# Editing a minibinder against molybdopterin adenylyltransferase

A lone tyrosine marks the binding site on the target, bacterial molybdopterin adenylyltransferase. It sits just before a strand that pairs with the first strand of a 74-residue minibinder, whose helix rests on a neighboring target helix. All structures and binding effects here are computed, not measured.

Target sequence: MADAGEYDIIFTSGGTGLSPRDVTPEATLAAIERPVPGIPEAMRTASLEITPRAMLSRAVAGLRGKTLIINLPGSPKAALENVQVFLPTLEHAVETLRGDAHECADNT

Starting binder: MEKEEKIYRKLKIQIIFDADDDFGEVEKFVEELAELFQKENPYVKVDVEIEVYEDENGDEFYVVTLTLSIPKRR

Folding the sequences together gives this model.
């Protein structure tokens, strides 16, 4: 079982399509405790500007402990585009996940 | 003494690749991703570690760990 305390964010690459072998979303759903559907929604919306096939993605995102798990498409170009969508909120998301006062309570 | 300033934080990001990806594809993706992070925050430092694992079928897959050292923000 993954130790969620070691990583702030886990990205997975691939396995999010319609093929019977594409089981990454199901594996992710089994690992997470709370879904965060806004992330894959924003990523899919951006990808739809490039190709209508983005509607076939079954990518999910969710929380396990203090770790955020996000599915990315297997195409390197698409995956980078998806990360770019999330990137502006990355630091805030991690701060929120930690609930950790090391940075906020120190008022640094 | 080797110590980080309190104005820095570290983020650990893991990327788990499908067995279909070879090392060259993984390396290129990681390099581009690191550049993307640095473009968003030019002061971030990215340390990369790439590991290979083997699944039950004997197929190799890569797991990458990125450690981002980010100056604190208000």
């Amino acid at each position: 079982m993954a130790d969620a305390g070691e990583y702030d964010i886990i990205f997975t690459s691939g396995g999010t399509g319609l093929s019977p072998r594409d089981v990454t979303p199901e594996a992710t759903l089994a690992a997470i405790e709370r879904p965060v559907p806004g992330i894959p929604e924003a990523m899919r919306t951006a990808s739809l500007e490039i190709t209508p096939r983005a509607m076939l993605s079954r990518a999910v995102a969710g929380l396990r402990g203090k770790t955020l798990i996000i599915n990315l498409p297997g195409s390197p170009k698409a995956a980078l585009e998806n990360v770019q969508v999330f990137l502006p909120t990355l630091e805030h998301a991690v701060e929120t996940l930690r609930g950790d006062a090391h940075e906020c309570a120190d008022n640094t | 003494m080797e110590k980080e300033e309190k104005i820095y934080r570290k983020l650990k990001i893991q990327i788990i690749f499908d067995a279909d990806d070879d090392f060259g594809e993984v390396e290129k993706f990681v390099e581009e991703l690191a550049e993307l992070f640095q473009k968003e925050n030019p002061y971030v430092k990215v340390d990369v570690e790439i590991e290979v694992y083997e699944d039950e079928n004997g197929d190799e897959f890569y797991v990458v760990t990125l450690t981002l050292s980010i100056p604190k923000r208000r």

Each variant is made from the working design, the best binder so far. Residues belong to the binder unless labelled as the target's.

## p.Lys12Arg

Lys12, in the first strand, touches target Tyr7 and hydrogen-bonds through its backbone to target Asp8 and Ile9. Predicted binding after the edit is on par with that of the working design, so lysine stays. Arginine makes the same contacts, suggesting that either long, basic side chain serves.

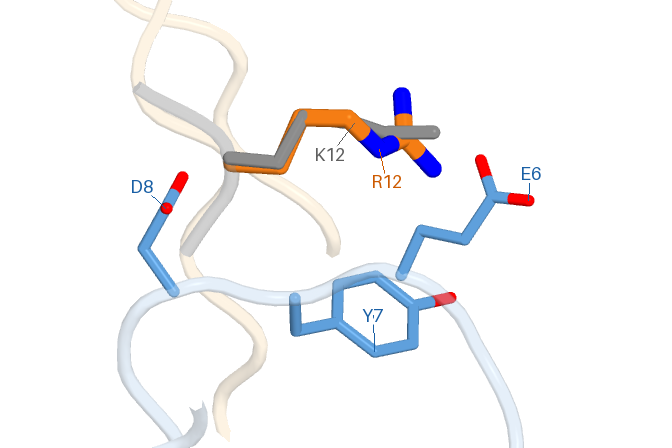
Binder p.Lys12Arg beside target Glu6, Tyr7 and Asp8, with the old side chain gray, the new one orange and target residues blue. In every panel, a dashed line is a polar contact in that particular model; some don't hold up in repeat predictions, and the text doesn't count them.

## p.Arg9Asn + p.Phe17Leu + p.Glu32Ile + p.Leu36Tyr

On the first strand, Arg9 forms a salt bridge with target Glu95, and Phe17 meets target Ser13. On the helix, Glu32 touches target Leu80, and Leu36 touches target Val83, Gln84 and Leu87. This variant is predicted to bind less tightly than the working design and is dropped.

Leu17 and Ile32 keep their partners, but Asn9 loses the salt bridge and Tyr36 retains only target Leu87. The backbone bond from Asp18 to target Ser13 also goes. Any of these losses could contribute.

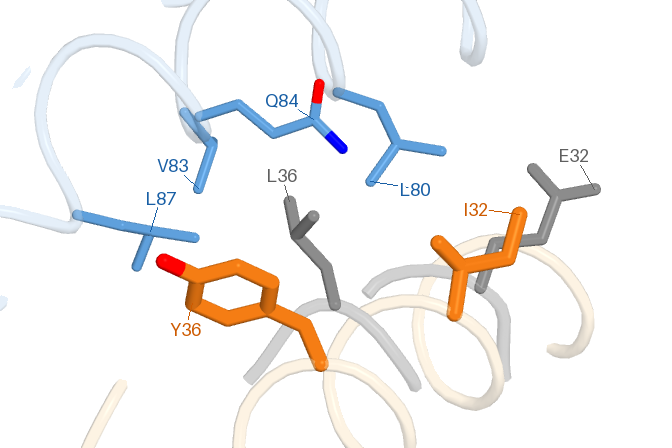
Binder p.Leu36Tyr + p.Glu32Ile with target Leu80, Val83, Gln84 and Leu87.

## p.Phe29Tyr + p.Glu32Leu + p.Lys72Asn

Phe29, on the helix, nestles against target Pro76, Ala79 and Leu80. Glu32 also meets target Leu80, while loop residue Lys72 has no stable partner. The binder bearing these edits underperforms the working design in prediction and is set aside.

The edited positions keep their contacts, but Ile13, Ile16 and Asp18 lose contacts along the target strand. A hydroxyl in a nonpolar patch may shift the fit, though that edit is not isolated.

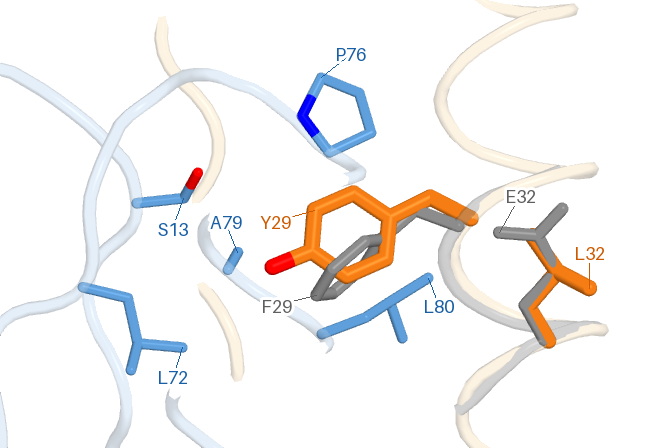
Binder p.Phe29Tyr + p.Glu32Leu with target Pro76, Ala79 and Leu80.

## p.Leu11Ile + p.Gln14Lys + p.Asp21Leu

In the first strand, Leu11 touches target Leu90 and Val94, and Gln14 hydrogen-bonds to target Tyr7. Loop residue Asp21 grazes target Ser13. Predicted binding after these edits is better than that of the working design, and all three carry forward.

Ile11 adds target Asp8 and Glu91, Lys14 trades the hydrogen bond for contact with target Ile10, and Leu21 reaches target Pro76. Added nonpolar contact and a less negative charge near an acidic site may both help.

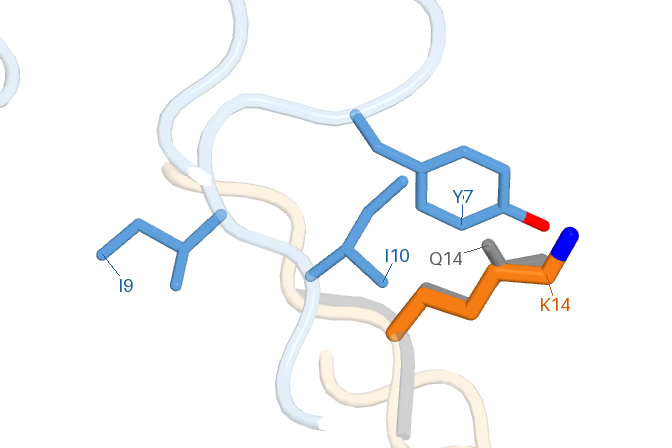
Binder p.Gln14Lys with target Tyr7, Ile9 and Ile10.

## p.Lys10Gln + p.Ile15Thr + p.Ile70Val

In the first strand, the Lys10 backbone bonds to target Arg98, and Ile15 lies against target Phe11. Ile70, in the third strand, touches target Glu91. This variant is predicted to bind far less tightly than the working design and is discarded.

Gln10 keeps the backbone bond, but Val70, Ile11 and Asn41 all lose target Glu91. Thr15 sets a polar group against target Phe11. Either change plausibly contributes.

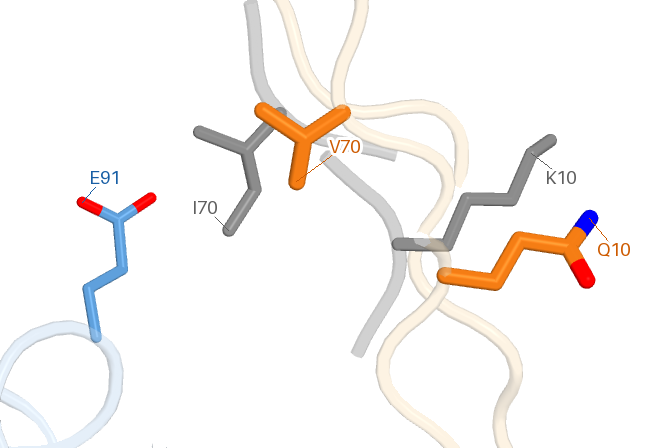
Binder p.Lys10Gln + p.Ile70Val with target Glu91.

## p.Ile16Thr

Ile16 pairs through its backbone with target Phe11 and Ser13, while its side chain has no steady partner. The binder bearing this edit is predicted to outperform the working design and replaces it.

Thr16 preserves the pairing, while Asp18 gains target Gly14 and Glu40 gains target Pro88. Threonine may help by keeping a branched, strand-friendly shape while shedding unused hydrophobic surface.

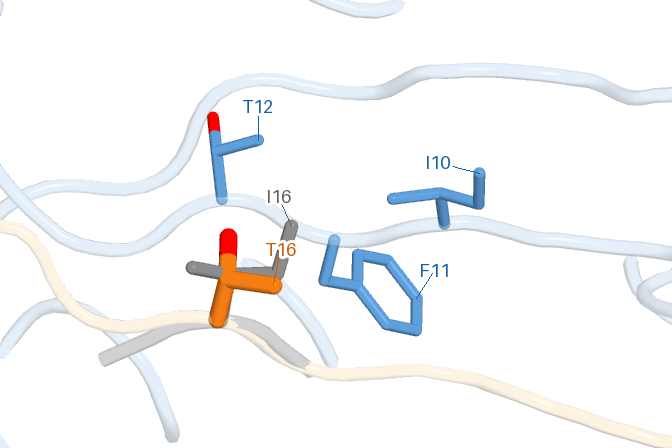
Binder p.Ile16Thr with target Ile10, Phe11 and Thr12.

## p.Arg9Leu + p.Lys12Arg + p.Ile15Val + p.Thr65His

Arg9 touches target Glu95, Ile15 touches target Phe11, and both Lys12 and third-strand Thr65 touch target Tyr7. Modelled binding after these edits is better than that of the working design, so all four are kept.

His65 hydrogen-bonds to target Tyr7, and Arg12 to the backbone of target Glu6. Val15 retains target Phe11, Leu9 meets target Glu91, and Lys72 gains salt bridges to target Glu91 and Glu95. The new polar contacts may explain the gain, although p.Lys12Arg alone makes no clear difference in the starting binder.

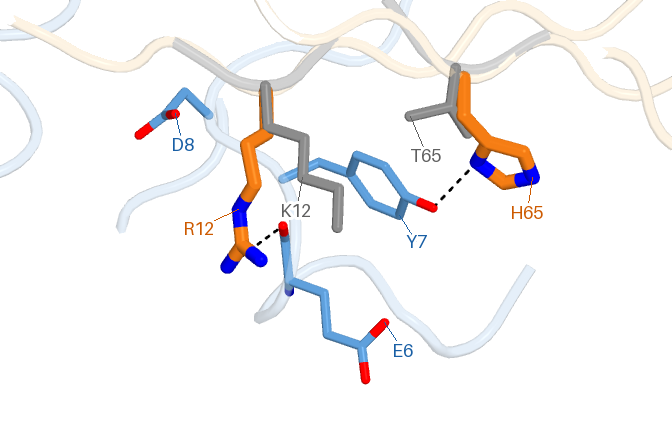
Binder p.Lys12Arg + p.Thr65His with target Glu6, Tyr7 and Asp8.

## p.Phe17Met

Phe17 ends the first strand against target Ser13. This variant is expected to bind less tightly than the working design, so phenylalanine stays. Met17 only brushes target Ser13, and Asp18 loses target Gly14. The rigid ring probably braces this end of the strand better than a flexible chain.

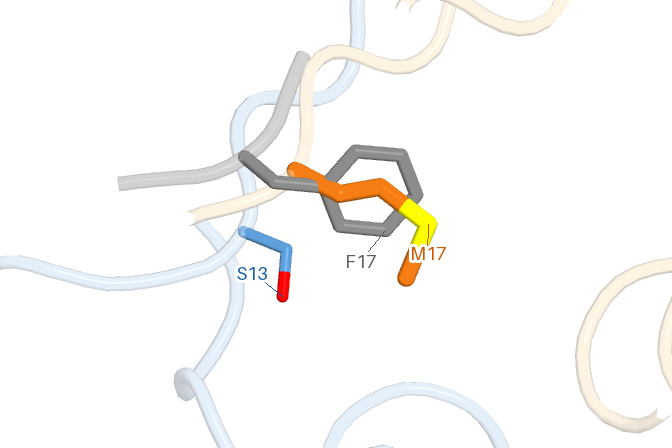
Binder p.Phe17Met with target Ser13.

## p.Lys10Arg + p.Lys39Arg + p.Asn41Tyr

The Lys10 backbone bonds to target Arg98, helix residue Lys39 has no lasting contact, and loop residue Asn41 hydrogen-bonds to target Glu91. The binder bearing these edits is predicted to perform like the working design, which stands.

The arginines add no contacts. Tyr41 bonds to the target backbone at Leu87 and Glu91, but Ile70 loses target Glu91, so gain and loss may cancel.

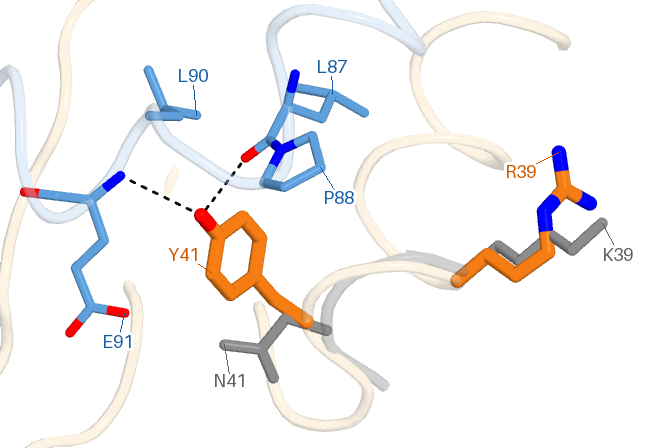
Binder p.Asn41Tyr + p.Lys39Arg with target Leu87, Pro88, Leu90 and Glu91.

## p.Tyr53Arg

Tyr53, in the second strand, makes no stable target contact. Computed binding after the edit is on par with that of the working design, and tyrosine stays. Arginine finds no partner either, as expected away from the interface.

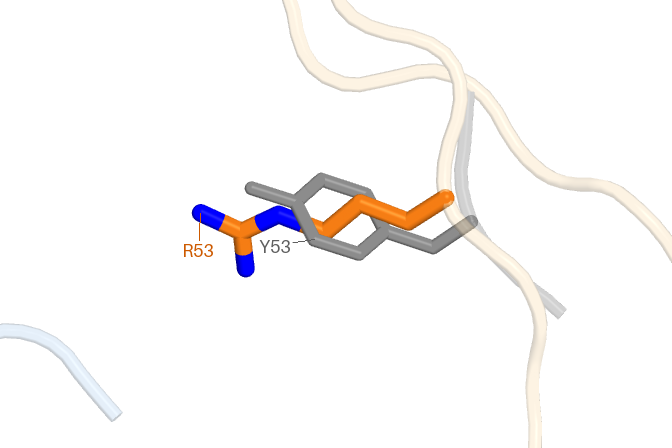
Binder p.Tyr53Arg, with no target residue near enough to draw.

## p.Asn57Arg

Asn57 sits in a loop clear of the target. This variant is predicted to bind about as tightly as the working design and is not adopted. Arg57 likewise makes no contact, and its charge is probably too distant to matter.

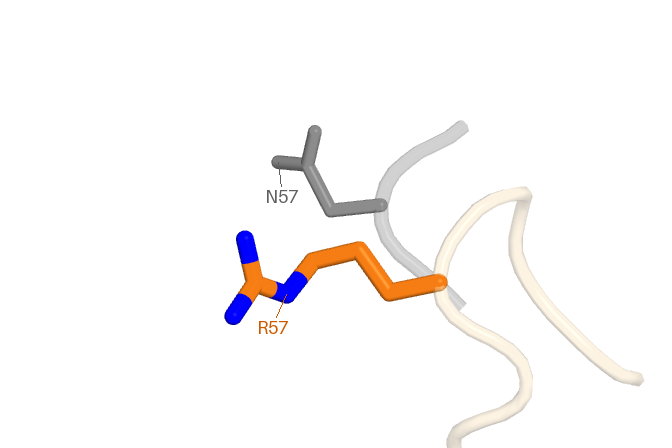
Binder p.Asn57Arg, with no target residue close enough to show.

## p.Arg12Thr + p.Leu36Tyr + p.Phe37Tyr

The Arg12 side chain reaches target Glu6 and Tyr7. On the helix, Leu36 touches target Leu80 and Gln84, and Phe37 touches target Leu87 and Leu90. The binder bearing these edits is predicted to underperform the working design and is dropped.

Thr12 gains bonds to target Asp8 but loses target Glu6. Tyr36 exchanges target Leu80 for Leu87, Tyr37 keeps its partners, and Glu40 loses target Leu87 and Pro88. The larger, more polar tyrosines may disturb how the helices meet.

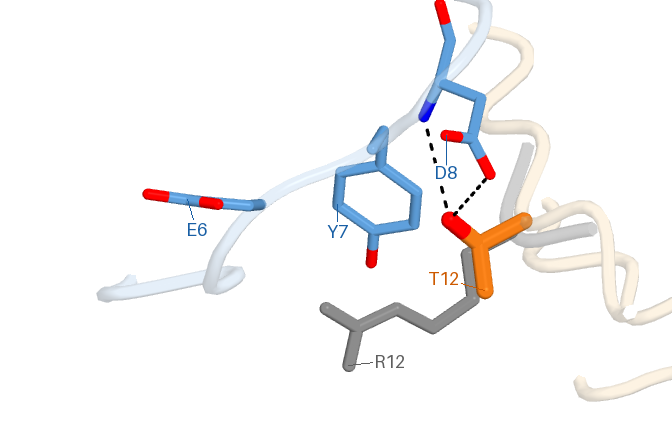
Binder p.Arg12Thr with target Glu6, Tyr7 and Asp8.

## p.Asp18Pro

Just past the first strand, Asp18 bonds to the backbones of target Ser13 and Gly15, touches target Gly14 and lies near the like charge of target Asp22. Predicted binding after the edit is worse than that of the working design, so aspartate stays.

Pro18 merely rests against target Ser13, which Phe17 no longer touches. Proline has no amide hydrogen, and the lost bonds probably outweigh any relief from repulsion.

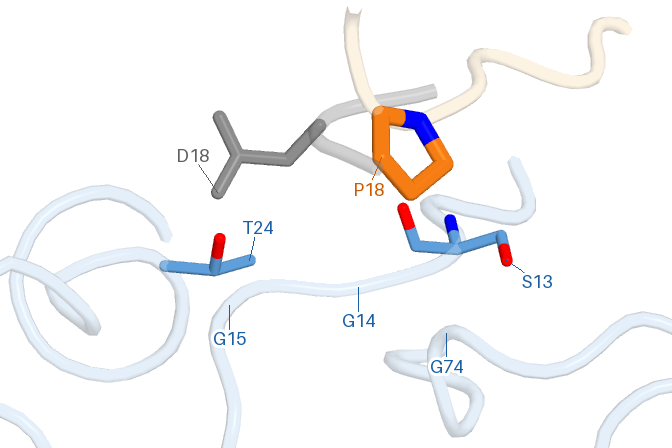
Binder p.Asp18Pro with target Ser13, Gly14 and Gly15.

## p.Arg12Trp + p.Leu33Val + p.Lys72Arg

Arg12 engages target Glu6 and Tyr7, helix residue Leu33 touches target Leu80 and Val83, and Lys72 pairs with target Glu91 and Glu95. This variant is modelled to bind less tightly than the working design and is not kept.

Arg72 preserves the salt bridges, but Trp12 loses target Glu6 and the shorter Val33 misses target Val83. These losses are the likelier causes.

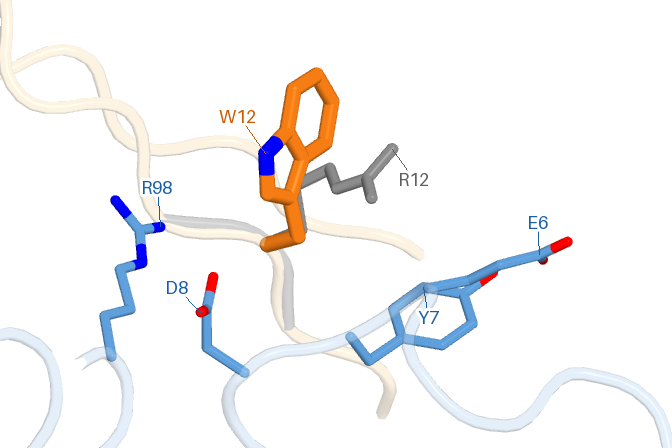
Binder p.Arg12Trp with target Glu6, Tyr7, Asp8 and Arg98.

## p.Lys10Arg

Lys10 holds target Arg98 through its backbone. The binder bearing this edit performs like the working design in prediction, so lysine remains. Arg10 makes the same bond, which presumably depends little on the side chain.

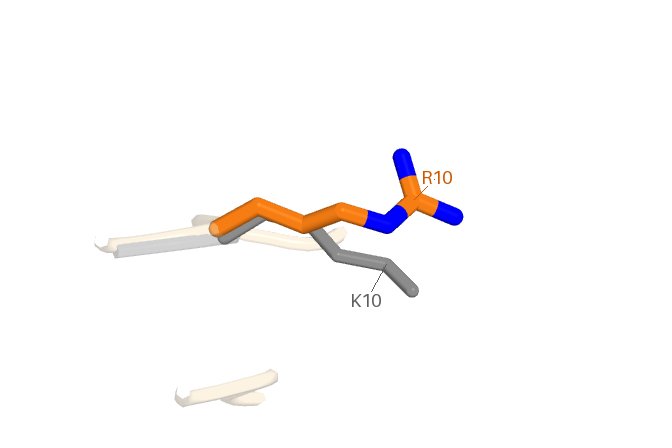
Binder p.Lys10Arg, with no target residue near enough to draw.

## p.Ile11Ala + p.Ile13Val + p.Asp18Val + p.Asn41Gly

Ile11 touches target Leu90 and Val94, and Ile13, on the same strand, touches target Phe11. Asp18 bonds to target Ser13 and Gly15, and Asn41 to target Glu91. Predicted binding after these edits is far worse than that of the working design, and none is kept.

Val13 retains its partner, but Ala11 loses target Leu90, Val18 loses target Gly15 and Gly41 loses target Glu91. A thinner hydrophobic core and missing hydrogen bonds probably compound each other.

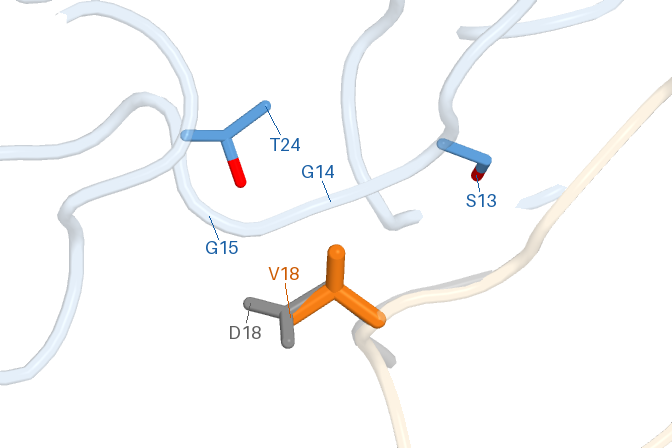
Binder p.Asp18Val with target Ser13, Gly14, Gly15 and Thr24.

## The edits carried forward

The best design carries p.Arg9Leu + p.Leu11Ile + p.Lys12Arg + p.Gln14Lys + p.Ile15Val + p.Ile16Thr + p.Asp21Leu + p.Thr65His. It is predicted to bind far better than the starting binder, with a confidently modelled interface.

Final binder: MEKEEKIYLKIRIKVTFDADLDFGEVEKFVEELAELFQKENPYVKVDVEIEVYEDENGDEFYVVHLTLSIPKRR

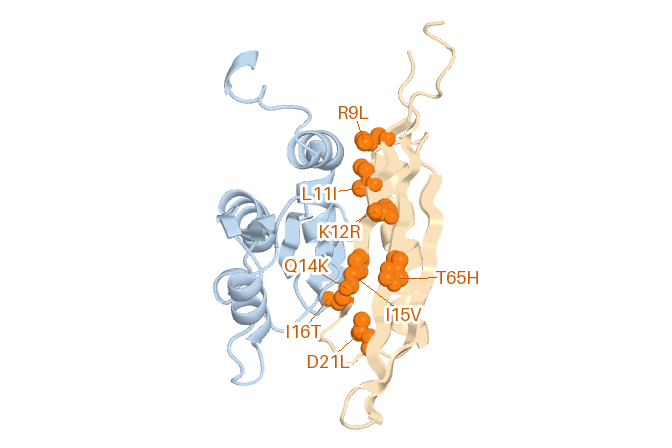
The final complex, with the target pale blue, the binder pale orange and side chains that differ from the start as orange spheres.

## What this target wants

The predictions favor backbone pairing from binder positions 12, 14, 16 and 18 along target Asp8 to Ser13. Single edits support threonine over isoleucine at 16, phenylalanine over methionine at 17 and aspartate over proline at 18.

Combined edits, which are harder to attribute, favor nonpolar side chains at 11, 13 and 15 against target Phe11, Leu90 and Val94, and Leu21, Phe29, Leu33, Leu36 and Phe37 along the target helix. At the rim, the favored design surrounds target Tyr7 with Arg12, Lys14 and His65, and meets the acidic patch of target Glu91 and Glu95 with a hydrogen-bond donor at 41 and a positive charge at 72.

Arginine at 10, 53 or 57 brings no predicted gain. The combined variants argue against shrinking core side chains, placing a polar residue at 15, or putting tyrosine on the contact face of the binder's helix.